# Designing a nanobody against a polymerase beta nucleotidyltransferase domain

The target is a polymerase beta nucleotidyltransferase domain-containing protein from Gammaproteobacteria.

Target sequence: MDIEEAATIVAKWAEQKKEISKVQFFGSRVKGTHTSESDLDVAIELVSNLDESGGLSIWMRSSDLWTEELNALLPCDVQAEWDDGENTDIINSGLLEARMLVYEKI

Starting nanobody, numbered sequentially along the chain: QVQLVESGGGLVQAGGSLRLSCGASGTIDSFSVMGWYRQASGKQRELVASITSEGYTKYADSVKGRFTISRDNAKNTVYLQMNSLKPEDTAVYYCKAMDFFTDDSAVYWGQGTQVTVSS

This is the structural model for those sequences.
């Protein structure tokens, strides 16, 4: 799978999700150190003012469904992570090493 | 408004073949993913095979090498060629179509078609 093709597919998918403000790829597939069996690591930012419960409530309700949808759309398994901007050291470290912007809501 | 119509089910002897077809009526938009699920009596519905609009396929391990999924995007039609059928393939087979690009998680199911494989 070409990572630019994956980015096109994921961007179209994200465009339909009112809760999603930004999507980036990170990890081995962006660094080029991956195998054919590697997950696609996906960082998802959520809109800040969508509901009173904030991003955690949205993530807990949606992340399993979103992972299932992305897995159906792509030939590789997706590891989706919530990028809350504040306390996700693993995502922040991965994004600092290598990242690819896939989608950003205007 | 969108309806999925399956055909091709029936009775077949073990070792035989069947070809299932599923066409969409109503809106003509292309689906992101189409696929086949099956449900044996008293069991949960399970994925058999899926295919994306780009042509990426997935198969259940139990059917790999025996079943082939294909699609015609222009006709919004998906096919399942089932070879070397076994009694354990007996189930109701359901067509599923998903549109993740024009509607939030839109999912459609067919009514199902019975496949019975005799020993």

Every structure here is a computer model, and every effect on binding is predicted from those models rather than measured.

## The CDR2 and CDR3 loops

Should we prioritize a design with Y56G in the binder's CDR2 and F101Y in its CDR3? No, predicted binding falls sharply. In the starting design, Y56 hydrogen-bonds to target E5 and rests against E5 and P75, while F101 lies on target K12, W13 and L73. Glycine removes one ring, and tyrosine adds a polar hydroxyl to the other. The variant cannot be placed reliably on the target, so we cannot tell which replacement is responsible.

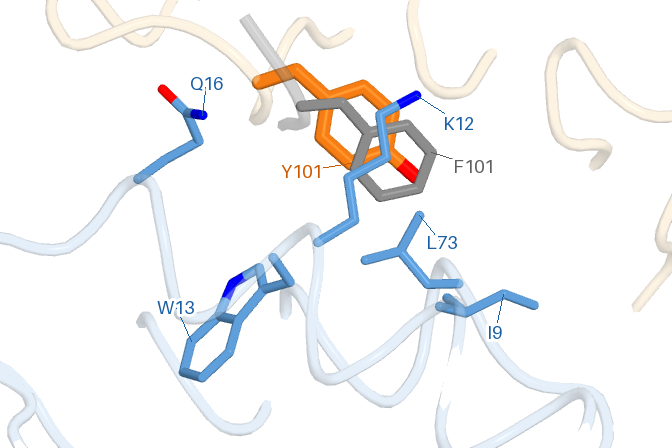
F101Y beside target I9, K12, W13, Q16 and L73, with the old side chain in gray, the new one in orange and the target's residues in blue. Dashes in these pictures mark polar contacts in a single prediction; the description keeps to bonds found in a majority of the models.

Does F100L, in CDR3, hurt or help? It helps predicted binding, and this becomes the working design. Phenylalanine touches target W13, E69 and L73, whereas leucine keeps E69 and L73 and lets go of W13. Meanwhile, the neighbouring binder F101 now reaches target I9. The smaller hydrophobic side chain may let the loop settle more comfortably against the target's helices.

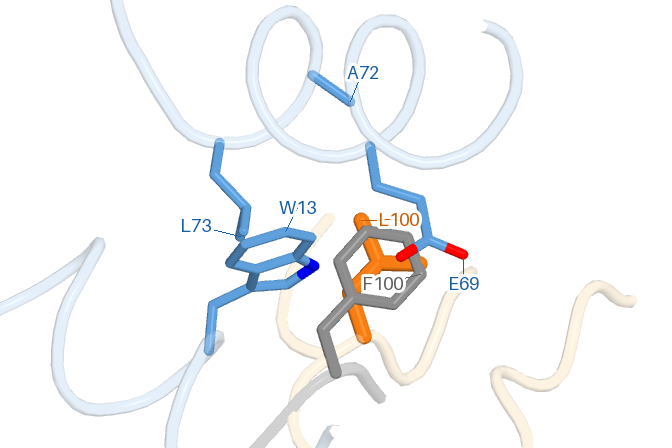
F100L with target W13, E69, A72 and L73.

Does F101V give better affinity than the working design has? No, predicted affinity is far poorer. The phenylalanine ring spans target I9, K12, W13 and L73, but valine reaches only K12 and L73. Binder S105 also loses its hydrogen bond to target K17. A short, branched side chain probably leaves too much of this largely hydrophobic patch uncovered.

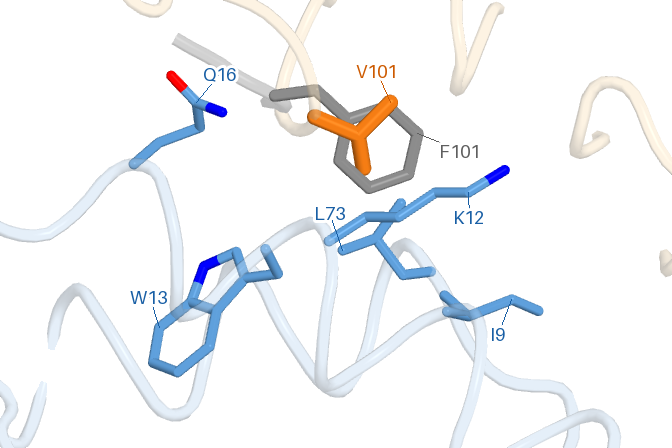
F101V with target I9, K12, W13, Q16 and L73.

What does D103G, further along CDR3, do to complex formation? It is predicted to leave it essentially unaffected. Aspartate only grazes target Q16, and glycine hydrogen-bonds to that residue through its own backbone. The acidic side chain seems dispensable, but the new bond brings no clear gain, so the working design stays as it is.

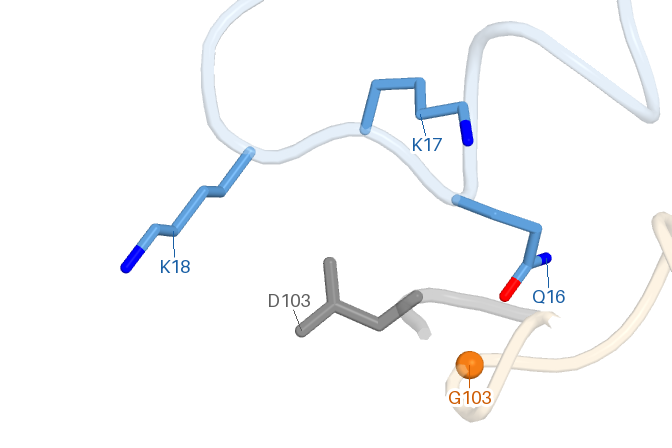
D103G with target Q16, K17 and K18.

Is a design with Y56R in CDR2 and S105D in CDR3 worth making early? No, it is expected to bind far more weakly. Binder Y56 sits on target E5 and P75, and binder S105 hydrogen-bonds to target K17 and E69. On paper, arginine could pair with E5 and aspartate with K17, although aspartate might also be repelled by E69. No trustworthy bound arrangement emerges to test these ideas or to separate the replacements.

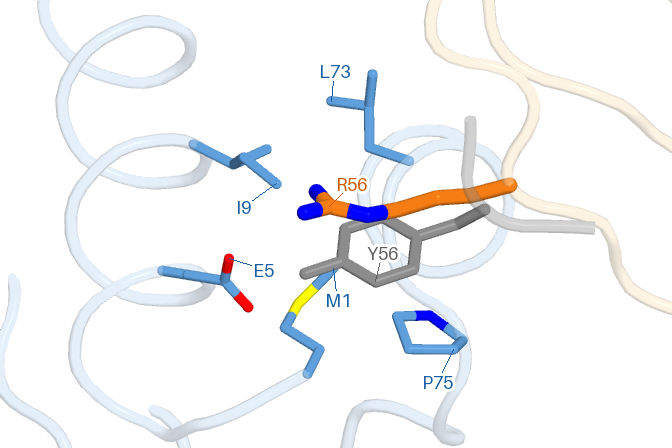
Y56R with target M1, E5, I9, L73 and P75.

Do the adjacent CDR3 replacements D103Y and D104P help or hurt? Together they help predicted binding, and both enter the working design. Where aspartate hardly meets target Q16, tyrosine lies along Q16, K17 and K18 and hydrogen-bonds to E19, though binder F101 slips off target I9. Position 104 has no lasting contact before or after. The added surface may help, as may stiffening of the loop by proline or the loss of negative charge.

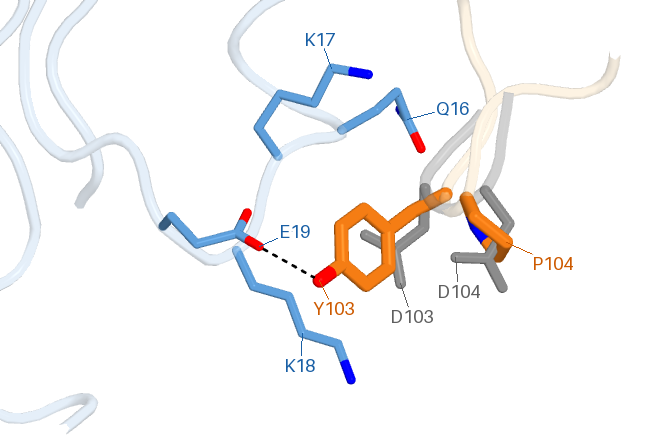
D103Y and D104P with target Q16, K17, K18 and E19.

Do E54V in CDR2 and T102I in CDR3 raise affinity above the working design's? No, predicted affinity is about equal, and neither is kept. Glutamate at 54 rests on target I9, which valine only brushes. Threonine at 102 skims target Q16 and K17, and isoleucine skims just Q16. Binder Y103 also loses its contact with target K17 and its bond to E19. Extra hydrophobicity seems to offer little when the side chains hardly reach the target.

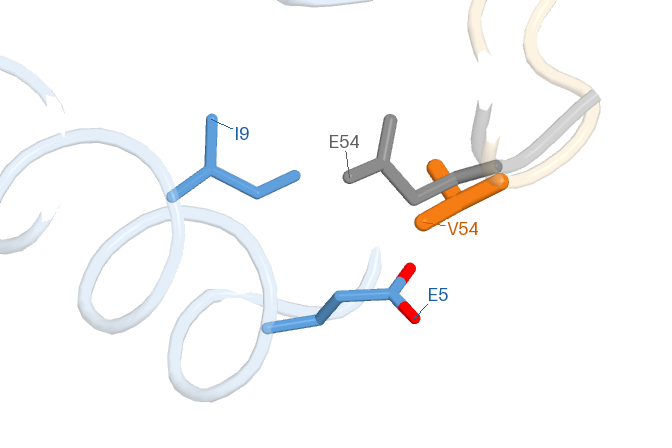
E54V with target E5 and I9.

How does complex formation respond to E54G with L100V? It is predicted to be disfavoured. Glycine at 54 gives up the contact with target I9, and binder Y56 no longer packs against target E5. Valine at 100 keeps leucine's partners, target E69 and L73, and adds W13. The thinner CDR2 contact is a plausible cause, but valine may also fit less well.

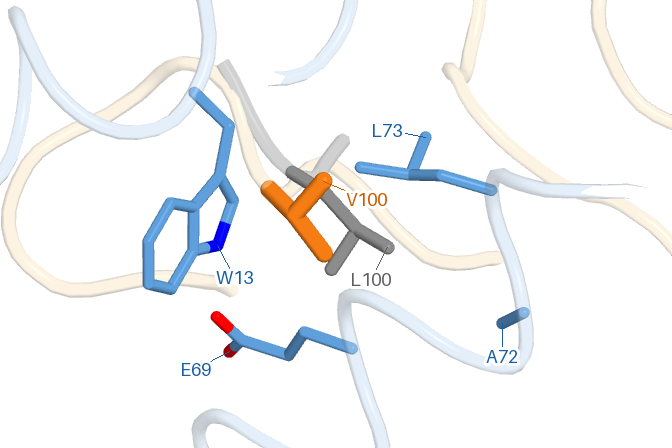
L100V with target W13, E69, A72 and L73.

Should E54Y with Y103S be a priority? Yes, predicted binding rises, and both are carried into the working design. Tyrosine at 54 keeps the contact with target I9, extends to L73 and hydrogen-bonds to the L73 backbone. Serine at 103 gives up target K17, K18 and E19, but stays against Q16 and bonds to its backbone. Binder F101 also regains target I9. An aromatic ring tipped with a hydroxyl seems well suited to the I9 and L73 surface, although the credit belongs to the pair.

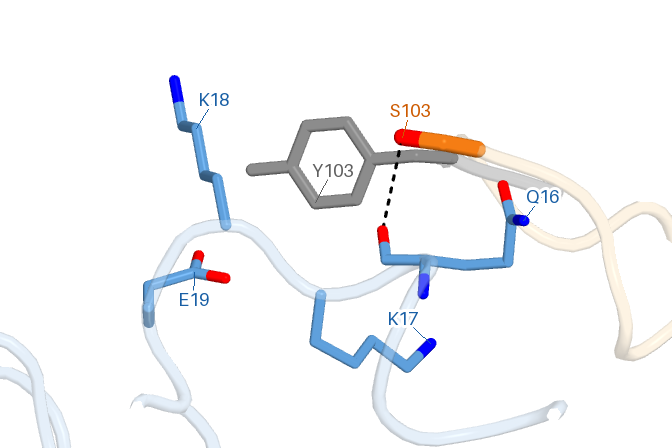
Y103S with target Q16, K17, K18 and E19.

## CDR3 along the target's helices

Do L100E and S103R hurt or help? They hurt predicted binding badly. Glutamate at 100 still touches target E69 and L73, but now brings negative charge to an acidic residue and a hydrophobic one. Arginine at 103 trades the bond to target Q16 for a salt bridge with E19, while lying against the like-charged K18. Binder Y54 loses its hold on target L73, and binder F101 loses target I9. Either charge mismatch could outweigh the salt bridge.

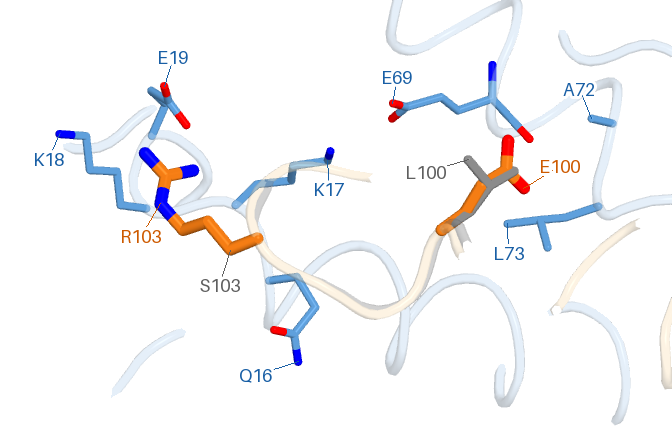
L100E and S103R with target Q16, K17, K18, E19, E69, A72 and L73.

Does F101L improve on the working design's affinity? No, predicted affinity is poorer. Leucine keeps target K12, W13 and L73 but misses I9. The backbones of binder residues 101 and 103 now hydrogen-bond to target Q16, while S103 loses its bond to the Q16 backbone and binder S105 loses those to target K17 and E69. As with valine, shrinking this side chain appears both to weaken packing and to unsettle the rest of the loop.

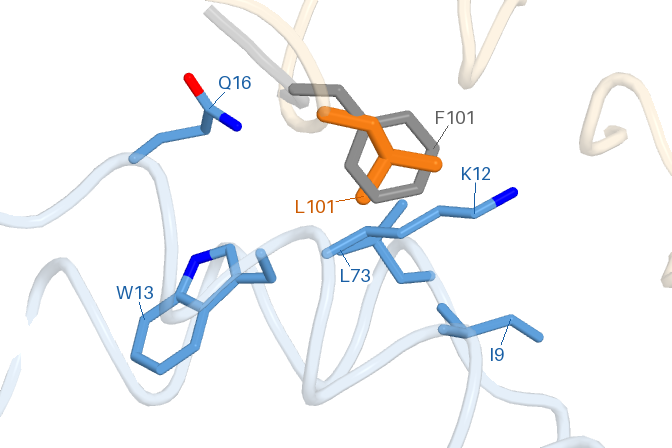
F101L with target I9, K12, W13, Q16 and L73.

## CDR1 and the loops beside it

What happens to complex formation with V33F in CDR1 and F101P in CDR3? It is predicted to be strongly disfavoured. Binder V33 sits against target A72, where phenylalanine may be too bulky. Proline removes the ring that covers target I9, K12, W13 and L73, and it constrains the backbone. The model finds no convincing complex. Losing F101 is costly on its own, so this says little about V33F.

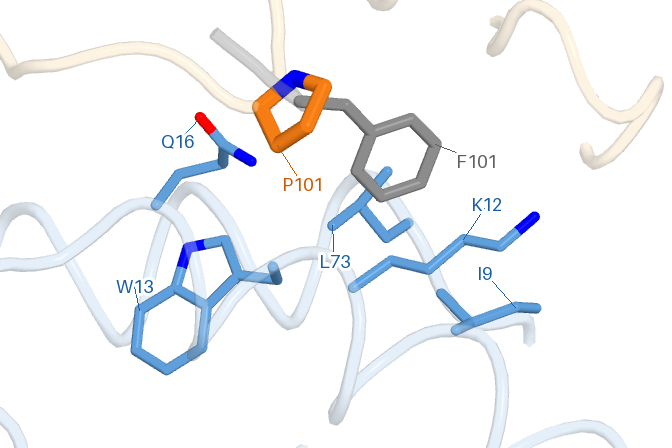
F101P with target I9, K12, W13, Q16 and L73.

Should we move M98Y, near the start of CDR3, up the queue? No, predicted binding falls. Methionine only just reaches target A72, and tyrosine packs against it. Binder V33 gains target L73 and binder Y54 gains target E5, but Y54 loses both its packing and its hydrogen bond at L73. The larger side chain may shift the binder enough to spoil a more valuable contact.

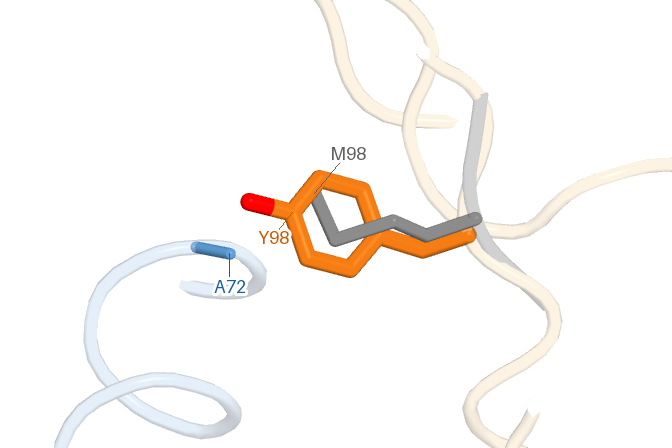
M98Y with target A72.

Is V33L in CDR1, together with Y56R in CDR2, a help or a hindrance? It is a severe hindrance to predicted binding. Leucine enlarges the side chain facing target A72, and arginine replaces the ring on target E5 and P75 with a flexible, charged group. No dependable binding geometry is found. Both designs containing Y56R behave this way, which casts suspicion on arginine without isolating it.

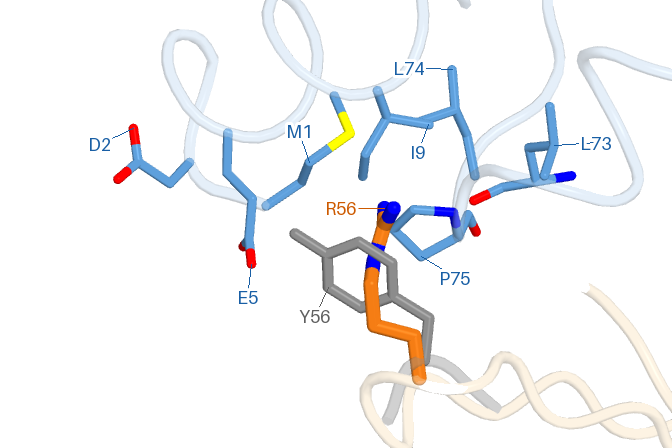
Y56R with target M1, D2, E5, I9, L73, L74 and P75, the variant being laid onto the earlier design's pose.

## The edges of the interface

Does S103T, in CDR3, give higher affinity than the working design has? No, predicted affinity is about the same, and serine stays. Threonine keeps serine's hydrogen bond to the backbone of target Q16 and bonds further to that residue, in place of serine's packing against it. Either small hydroxyl side chain seems adequate here.

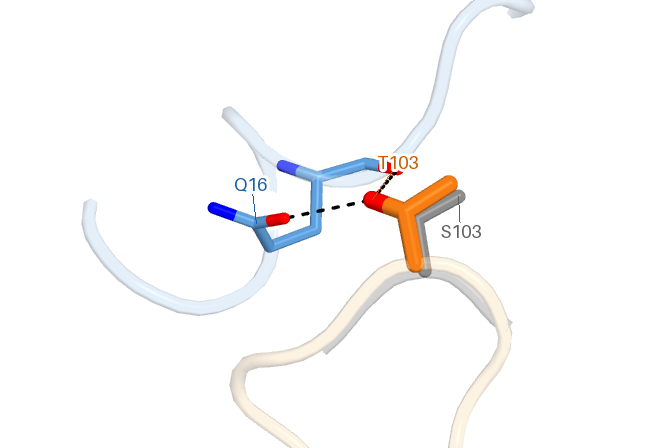
S103T with target Q16.

What should we expect of complex formation with S32W, in CDR1? It is predicted to be strongly disfavoured. Serine lightly touches target L73, while tryptophan makes no consistent contact with the target. In CDR2, Y54 stops packing on target L73 and Y56 loses its bond to target E5. The large ring may disturb the neighbouring loop while adding nothing of its own.

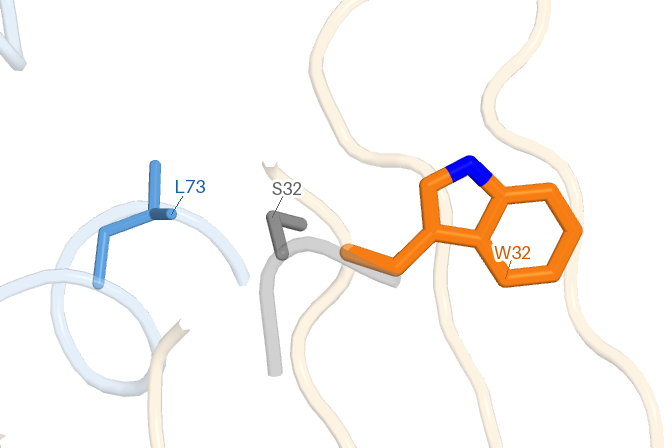
S32W with target L73.

Does Y56M, in CDR2, deserve priority? There is no particular reason to favour it, as predicted binding is about unchanged, and tyrosine stays. Methionine gives up the packing and hydrogen bond at target E5, keeps P75 and adds L73 and L74, while binder T52 loses target L73. Hydrophobic contact around P75 can apparently stand in for the bond to E5.

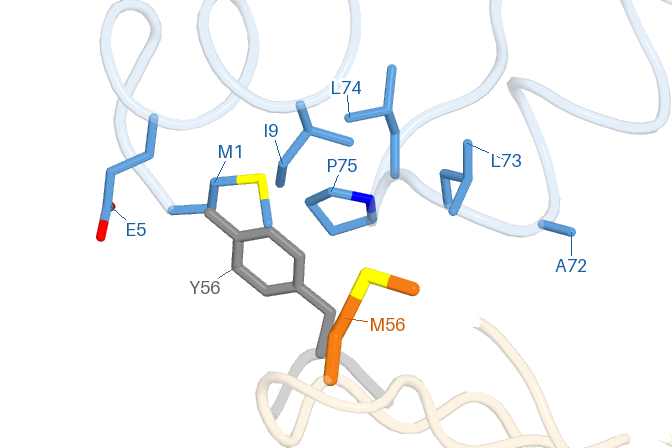
Y56M with target M1, E5, I9, A72, L73, L74 and P75.

## The whole interface

The best design overall carries E54Y, F100L, D103S and D104P. Its interface is modelled with confidence, and it is predicted to bind far better than the starting nanobody.

Final sequence: QVQLVESGGGLVQAGGSLRLSCGASGTIDSFSVMGWYRQASGKQRELVASITSYGYTKYADSVKGRFTISRDNAKNTVYLQMNSLKPEDTAVYYCKAMDLFTSPSAVYWGQGTQVTVSS

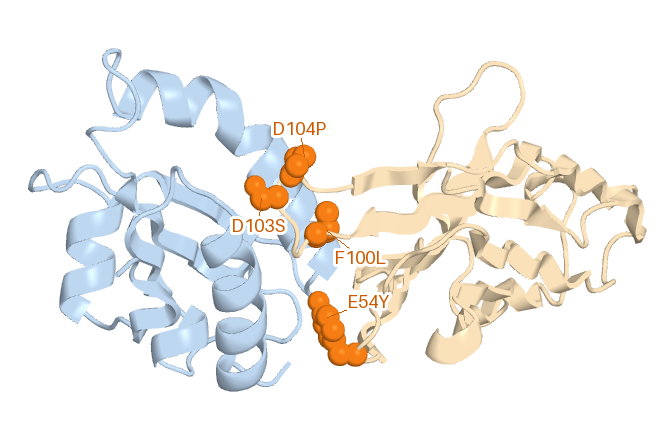
The final complex, with the target in pale blue, the binder in pale orange and the side chains that differ from the start as orange spheres.

What does this target want from a binder? The predictions favour hydrophobic cover for target L73 and the helix face bearing I9, K12 and W13. Binder position 101 does best as phenylalanine, with leucine and especially valine falling short. Position 100 prefers leucine to phenylalanine. Tyrosine at 54, introduced together with serine at 103, joins target I9 to L73, and position 56 accepts tyrosine or methionine against target P75.

Around that centre, the favoured model has serine at binder position 103 bonding to the backbone of target Q16, with threonine doing about as well, and proline at 104 making no steady contact. Binder S105 bonds to target K17 and E69. Binder K58 bonds to the backbone of target N71 and L74, and binder T52 rests on target L73, although neither of these binder positions is varied here.

The predictions argue against shrinking binder F101 and against bulky aromatic rings at 32 or 98. More tentatively, because these replacements appear only in pairs, they discourage larger side chains at 33, glycine at 54 or 56, arginine at 56 or 103, and acidic residues at 100 or 105. Above all, they favour additions that leave the existing hold on target I9 and L73 intact.